Designing a minibinder for the glucose PTS IIABC component

A histidine, set among nonpolar side chains with a second histidine close by, marks the site on our target, the IIABC component of the glucose-specific phosphotransferase system (PTS) of Streptococcus equi. A 74-residue minibinder meets this site mainly through its first helix. The structures and binding outcomes described here all come from computer prediction, and none has been measured.

Target sequence: MIKKWKQLLSAKKADALSDRILSVAKGQLVPITSVSDPVFSERLMGDGFAVMPQEGAIYAPVTGRVMTVFPTKHAYGIVTPAGLEVLVHIGVDTVELGETAFSSDIVAGQEVVAGQLLAQVDLPVLEAAQKDSTVMVVFTNSQDIADMRLADAGAIAAKAEVGQVRLKAIDPVLDDN

Starting binder: QDPAFRMAARIIFIELALAFKRIAKKDDGTYEIEKKSDNEFTSRADTDKVILTMHAYVDDDGKSYIEIEKEEKQ

Here is the predicted structure of the unmutated complex.
Amino acid sequence: MIKKWKQLLSAKKADALSDRILSVAKGQLVPITSVSDPVFSERLMGDGFAVMPQEGAIYAPVTGRVMTVFPTKHAYGIVTPAGLEVLVHIGVDTVELGETAFSSDIVAGQEVVAGQLLAQVDLPVLEAAQKDSTVMVVFTNSQDIADMRLADAGAIAAKAEVGQVRLKAIDPVLDDN
Amino acid sequence: QDPAFRMAARIIFIELALAFKRIAKKDDGTYEIEKKSDNEFTSRADTDKVILTMHAYVDDDGKSYIEIEKEEKQ
């Protein structure tokens, strides 16, 4: 009875530290290590995944608060209620294309829900400029992740579940001798 | 430290690293990037005309720093 109550409490705390992660686009789910630039592929900015998009609609991968929107609208920072820091970066070296390639109605400070439209990218513009259109999803506080389960590489629908990320617990209740 | 500022700084680190690579490729130079720790990295573009180095890090107080040096070769 006491064990069952402790297990239920521990499961509730684990759920509060967990976030479901959705695909940012329809396309091909790939490991972050396959991205064309070492700033991403060597996990310098954190662990994560990427999607090679087939369509220009880009969706929020998590529910949270948008902490930053880069002026060119190709990069977004989102913090979840659990404290997971999620960076969405559209394309590799796409900042120089400016606002003609990207559009968004999202503003910093705004709340978003997973699967909400985040941005539109003009894939023909990226192709004409010979830019990699891959969308990176990076967890910039990856050192705080206790568990991460991501789907295998392959075709993925927009907003389909990619996986789940759970942050490490710092729980004084578990330390109450 | 404000998460908004920290995440904006991470995007800036990414964009500068990619710019150094672009500069190095344009001029047939070399590009290097090295992770020093979870919150610290360096990058370097070395061409026949210029060496660009960047040192990006977050200190113990959570403040972000970026140091850029340029050395002209001619």
């Amino acid at each position: 009875m006491i064990k069952k109550w402790k297990q239920l409490l521990s499961a509730k705390k684990a759920d509060a530290l967990s976030d479901r992660i959705l695909s940012v686009a329809k396309g091909q789910l790939v490991p972050i290590t396959s991205v064309s630039d070492p700033v991403f592929s060597e996990r310098l900015m954190g662990d994560g995944f990427a999607v090679m998009p087939q369509e220009g609609a880009i969706y929020a991968p998590v529910t949270g608060r948008v902490m930053t929107v880069f002026p060119t609208k190709h990069a977004y920072g989102i913090v979840t209620p659990a404290g997971l820091e999620v960076l969405v970066h559209i394309g590799v070296d796409t900042v120089e294309l400016g606002e003609t390639a990207f559009s968004s109605d999202i503003v910093a400070g705004q709340e978003v829900v997973a699967g909400q439209l985040l941005a539109q990218v003009d894939l023909p513009v990226l192709e004409a400029a010979q830019k990699d259109s891959t969308v990176m999803v990076v967890f910039t506080n990856s050192q705080d992740i206790a568990d991460m389960r991501l789907a295998d590489a392959g075709a993925i629908a927009a907003k389909a579940e990619v996986g789940q990320v759970r942050l490490k617990a710092i729980d004084p209740v578990l330390d109450d001798n | 430290q404000d998460p908004a500022f920290r995440m904006a700084a991470r995007i800036i680190f990414i964009e500068l690293a990619l710019a150094f690579k672009r500069i190095a490729k344009k001029d047939d130079g070399t590009y290097e990037i090295e992770k020093k720790s979870d919150n610290e990295f360096t990058s370097r573009a070395d061409t026949d005309k210029v060496i660009l180095t960047m040192h990006a890090y977050v200190d113990d107080d959570g403040k972000s720093y970026i140091e850029i040096e340029k050395e002209e070769k001619q």

Each mutant makes one or more swaps in the incumbent, the best binder so far, and is compared with it.

1. Do A4S, M7L, E15T and K35W give better affinity than the starting binder has? No, predicted affinity is far poorer. No reliable pose emerges, so only the old contacts can guide us. Binder Glu15 hydrogen-bonds to target His74 and His89, which threonine may be unable to do, but the other swaps also alter interface positions and could share the blame.

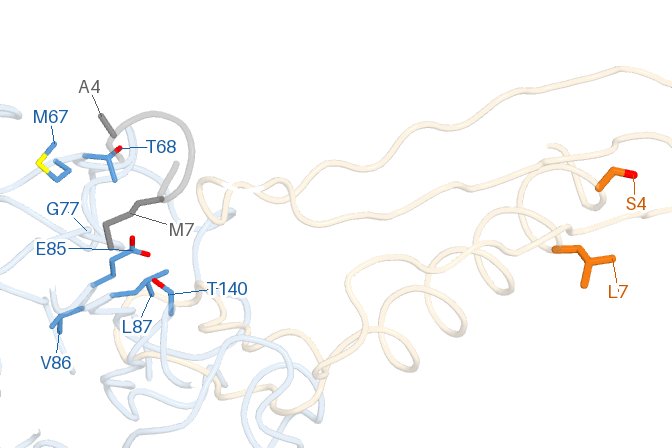
M7L and A4S, laid onto the earlier pose, with old side chains gray, new ones orange and target residues, including Met67, Thr68 and Glu85, blue. Dashes in these pictures mark polar contacts in a single prediction; the discussion ignores those that don't recur across predictions.

2. If we make A4E, I11E, I33L and F41L, do we lose affinity? Yes, predicted affinity falls steeply, and the binder's placement becomes uncertain. In the incumbent, Ile11 rests against target Thr68, Phe70, Ala75 and Leu87. Burying a charge in that largely nonpolar patch is a plausible cause, though I11E is not tested alone.

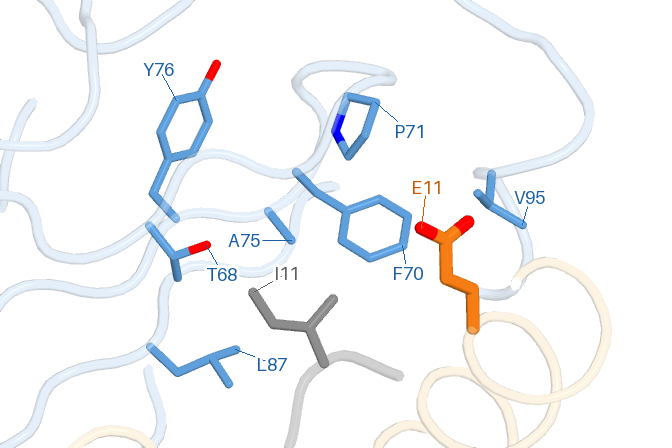
I11E, laid onto the earlier pose, near target Thr68, Phe70, Ala75 and Leu87.

3. Would the binder bind better or worse after E15D? Far better, the prediction says, and this mutant becomes the incumbent. Binder Asp15 keeps the hydrogen bonds to target His74 and His89 and still touches Val95, while leaving Phe70. Binder Pro3 now meets target Val79, and binder Tyr31 reaches target Asp37 and Pro38, although binder Arg10 loses its hydrogen bond to the target backbone. An acid shorter by one carbon may let the helix settle more comfortably.

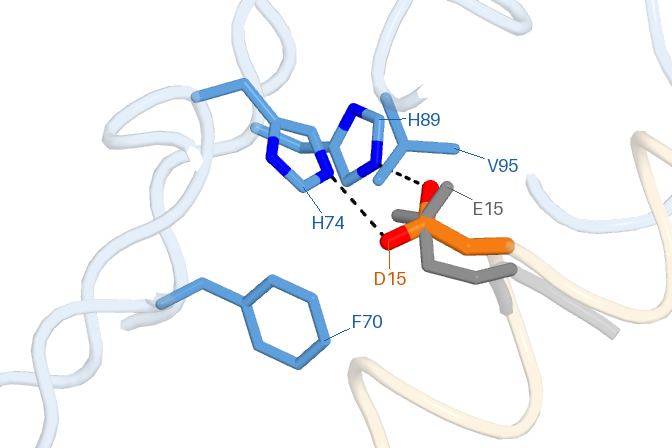
E15D beside target Phe70, His74, His89 and Val95.

4. What happens to binding if we go with A8M, L18A, K21R and I33V? It is predicted to improve, and all four swaps carry forward. On the binder helix, Met8 lies against target Thr68 and Phe70, which alanine only grazes. Binder Ala18 keeps just target Asp93 of leucine's partners, and binder Arg21 trades a salt bridge with target Asp37 for contact with Pro38. On the first strand, Val33 keeps isoleucine's neighbours. The extra packing from methionine may explain the gain, but no swap is isolated.

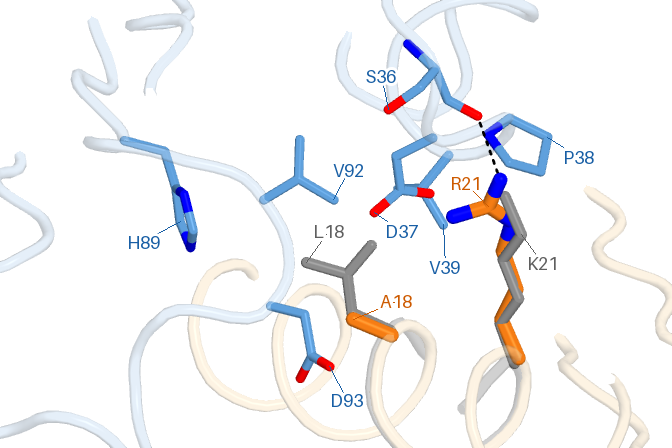
L18A and K21R near target Ser36, Asp37, Pro38 and Asp93.

5. Does D38Y give this binder better affinity than the incumbent has? No, computed affinity is much poorer. Asp38, in a binder loop, sits against target Gln143, whereas tyrosine leaves that partner and only brushes target Thr140. Farther away, binder Arg21 loses its hydrogen bond to target Ser36, and binder Tyr31 parts from target Pro38. The bulky ring may disturb how the whole binder sits.

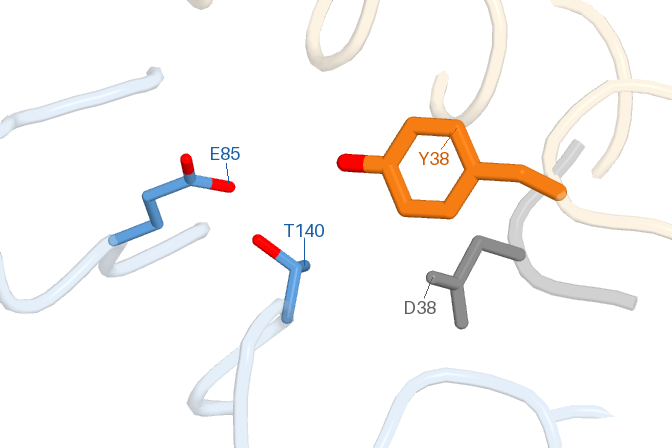
D38Y near target Glu85 and Thr140, with the old binder laid onto the new pose.

6. If we make R21E, do we lose affinity? No, modelled affinity is about the same, and the incumbent stays. Binder Arg21 touches target Pro38 and hydrogen-bonds to the backbone of Ser36. Glutamate gives up both and puts a negative charge near target Asp37. These contacts would suggest a penalty, so they do not explain the result.

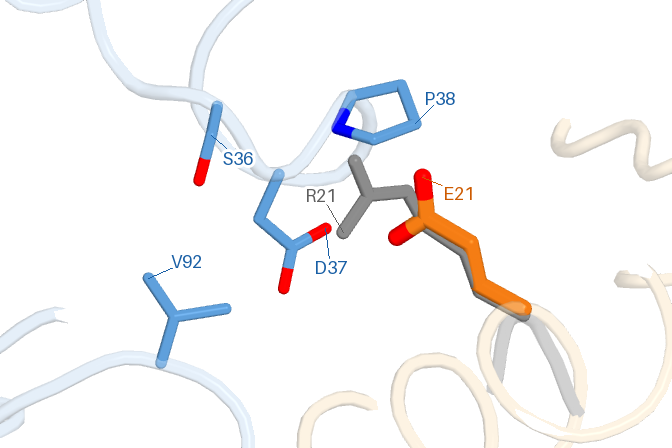
R21E beside target Ser36, Asp37, Pro38 and Val92.

7. Would the binder bind better or worse after R10L, I14L, D15N and R22N? Worse, according to the prediction. Binder Asn22 cannot keep arginine's salt bridges with target Asp93 and Glu96, and binder Leu14 loses target Leu87. Binder Asn15 still hydrogen-bonds to both histidines, though without a charge. Contact between binder Leu10 and target Thr140, and new salt bridges from binder Arg21, apparently fail to compensate. Which loss matters most remains open.

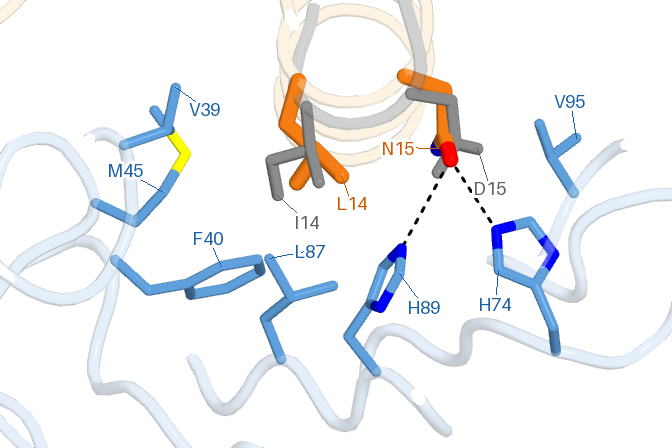
I14L and D15N among target Phe40, Met45, His74, Leu87 and His89.

8. What happens to binding if we go with I14Q? Predicted binding gets much weaker. Ile14, on the binder helix, nestles among target Phe40, Met45, Leu87 and His89. Glutamine gains a hydrogen bond to that histidine and touches target Val39, but loses Met45 and Leu87. The new bond probably cannot repay the cost of drawing an amide out of water into a greasy pocket.

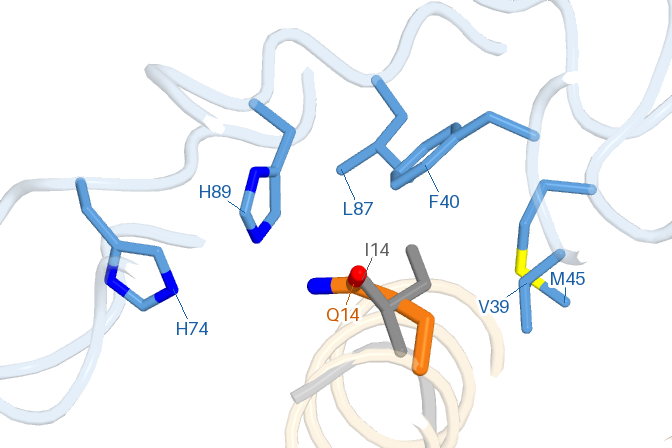
I14Q among target Val39, Phe40, Met45, Leu87 and His89.

9. Does F13E give better affinity than the incumbent has? No, affinity is expected to be far poorer. The ring of binder Phe13 covers target Val39 and Met45, while glutamate hardly reaches Met45. Binder Asp38 also slips off target Gln143. This nonpolar patch seems to need a nonpolar cover, which a carboxylate cannot supply.

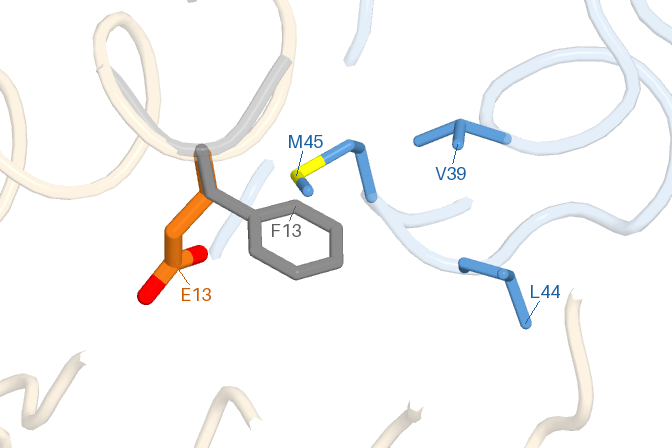
F13E near target Val39, Leu44 and Met45.

10. If we make D15E, Y31V, V33I and E34D, do we lose affinity? Yes, computed affinity falls. Binder Glu15 keeps the histidine hydrogen bonds, and binder positions 33 and 34 keep their neighbours. Val31, on the binder's first strand, no longer reaches target Pro38, and binder Arg22 loses its salt bridge with target Glu96. Mutant 3 makes the return to glutamate a suspect, though losing the tyrosine may also count.

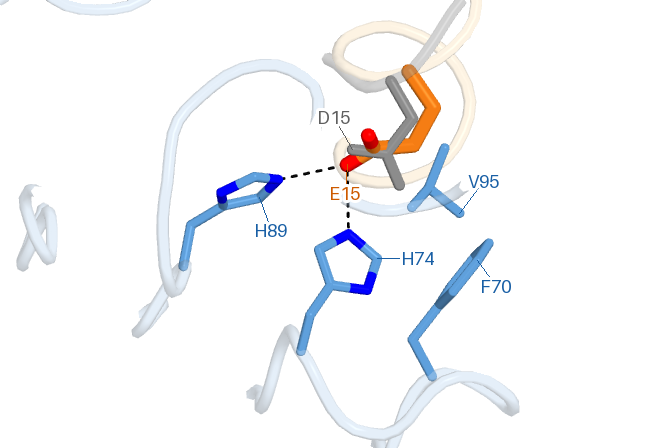
D15E beside target Phe70, His74, His89 and Val95.

11. Would the binder bind better or worse after D15E, Y31V, V33N and F41L? Far worse, as modelled. The first two swaps show the same contacts as in mutant 10. Binder Asn33 holds target Pro38 but lets go of Val39 and Leu44, while Leu41, on the binder's second strand, moves from target Met45 toward Pro38 and Val39. The steeper drop suggests that nonpolar packing by the strands matters, without separating these two positions.

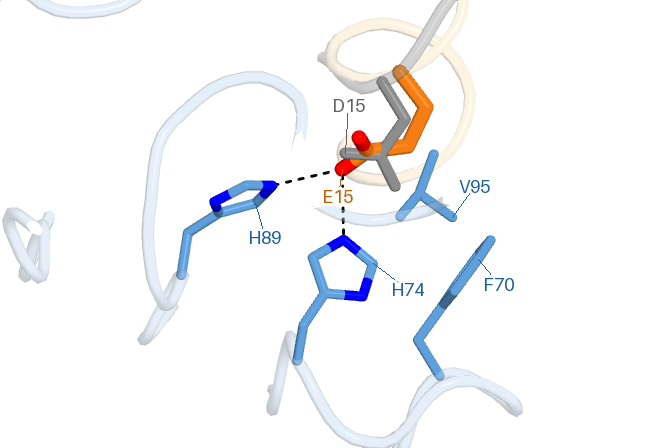
D15E with target His74 and His89, along with Phe70 and Val95.

12. What happens to binding if we go with A4R, A18L, Y31D and D38N? It is predicted to weaken. Binder Arg4 and Asn38 keep their predecessors' contacts, and binder Leu18 regains target Asp37, Val39 and Val92. However, binder Asp31 and Val33 both lose target Pro38, binder Phe13 loses target Val39, and binder Phe41 loses target Leu44. Packing gained at one position may be outweighed by loosening around it.

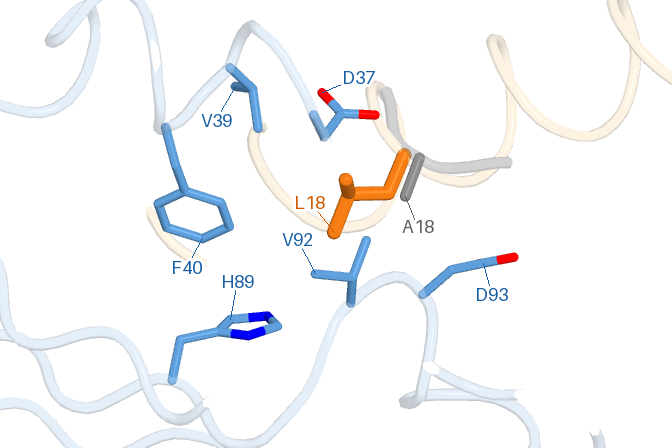
A18L near target Asp37, Val39, Val92 and Asp93.

13. Do R6E, D15K, R21Y and F41P give better affinity than the incumbent has? No, predicted affinity is far poorer, with no dependable pose to inspect. In the incumbent, Arg6 pairs with target Glu85 and binder Asp15 bonds to the target histidines, and this mutant reverses both binder charges. Proline also lacks the backbone NH used in strand pairing, so it may damage the fold. Any of these could contribute.

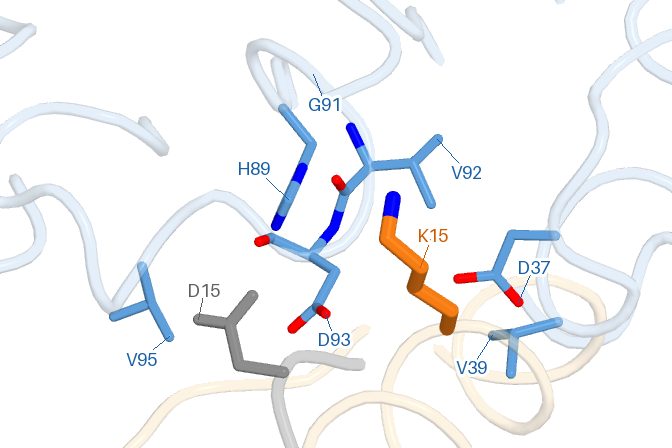
D15K, laid onto the earlier pose, near target His89, Val92, Asp93 and Val95.

14. If we make M7Q, do we lose affinity? No, affinity is roughly kept in the prediction, and the incumbent stays. Met7, early in the binder helix, lies across target Gly77, Glu85, Val86 and Leu87, of which glutamine retains only Gly77. That packing may contribute little, although the contacts alone do not show why.

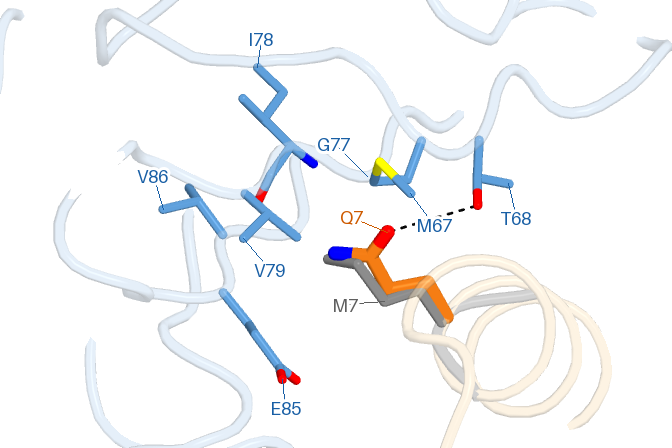
M7Q near target Met67, Gly77, Glu85 and Val86.

15. Would the binder bind better or worse after M8L? Neither, predicted binding is similar, so methionine is retained. Binder Leu8 rests on target Thr68 and Phe70 just as Met8 does. The two side chains are nonpolar and close in size, and this surface seems to accept either shape.

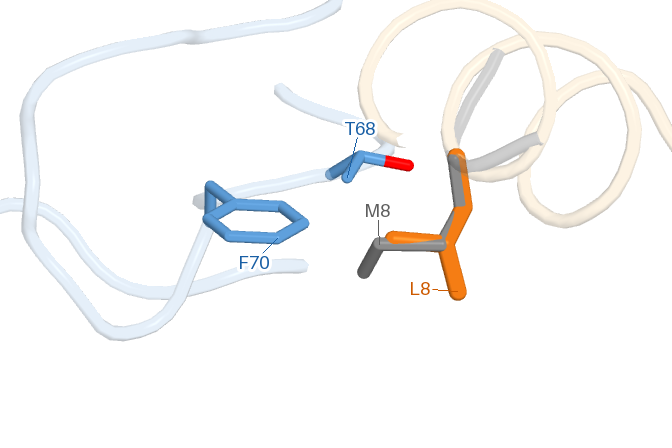
M8L beside target Thr68 and Phe70.

16. What happens to binding if we go with I14F, D15Y, D38Q and F41I? Computed binding gets much weaker, and the binder shifts on the target. Binder Phe14 leaves target Phe40, Leu87 and His89 for Val39 and Leu44, and binder Ile41 finds no lasting partner. Binder Tyr15 still hydrogen-bonds to both histidines, and binder Gln38 stays on target Gln143. Two adjacent rings may crowd the centre of the site, though neither is tested alone.

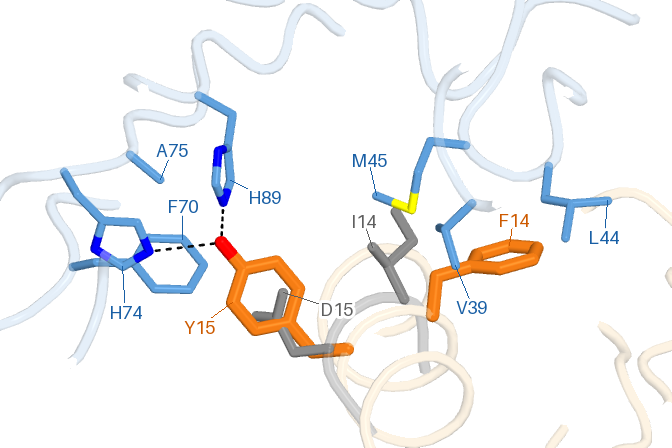
D15Y and I14F near target Met45, Phe70, His74 and His89, with the old binder laid onto the new pose.

The best design overall is mutant 4, which carries E15D together with A8M, L18A, K21R and I33V. It is predicted to bind far better than the starting binder, and its interface is modelled with confidence.

Final binder: QDPAFRMMARIIFIDLAAAFRRIAKKDDGTYEVEKKSDNEFTSRADTDKVILTMHAYVDDDGKSYIEIEKEEKQ

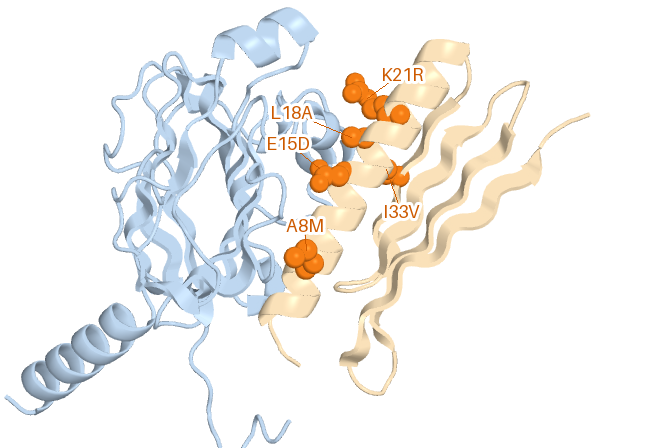
The whole final complex, with the target pale blue, the binder pale orange and side chains that differ from the start shown as orange spheres.

What does this target want from a binder? The predictions favor a helix that offers a short acid, Asp15, to target His74 and His89 and surrounds it with nonpolar side chains. Single swaps support aspartate over glutamate there, as well as binder Ile14 against target Phe40, Met45 and Leu87, binder Phe13 over target Val39 and Met45, and a small loop residue, Asp38, beside target Gln143.

With less certainty, since the evidence comes from combined swaps, the predictions favor keeping binder Ile11 on the nonpolar patch, binder Tyr31, Val33 and Phe41 along the target stretch from Pro38 to Met45, and binder Arg6 and Arg22 opposite the target's acids. They leave room for methionine or glutamine at binder position 7, methionine or leucine at 8, and either charge at 21. They argue against polar or charged side chains at binder positions 13 and 14, a bulky ring at 38 and, more tentatively, a charge at 11 or large rings together at 14 and 15.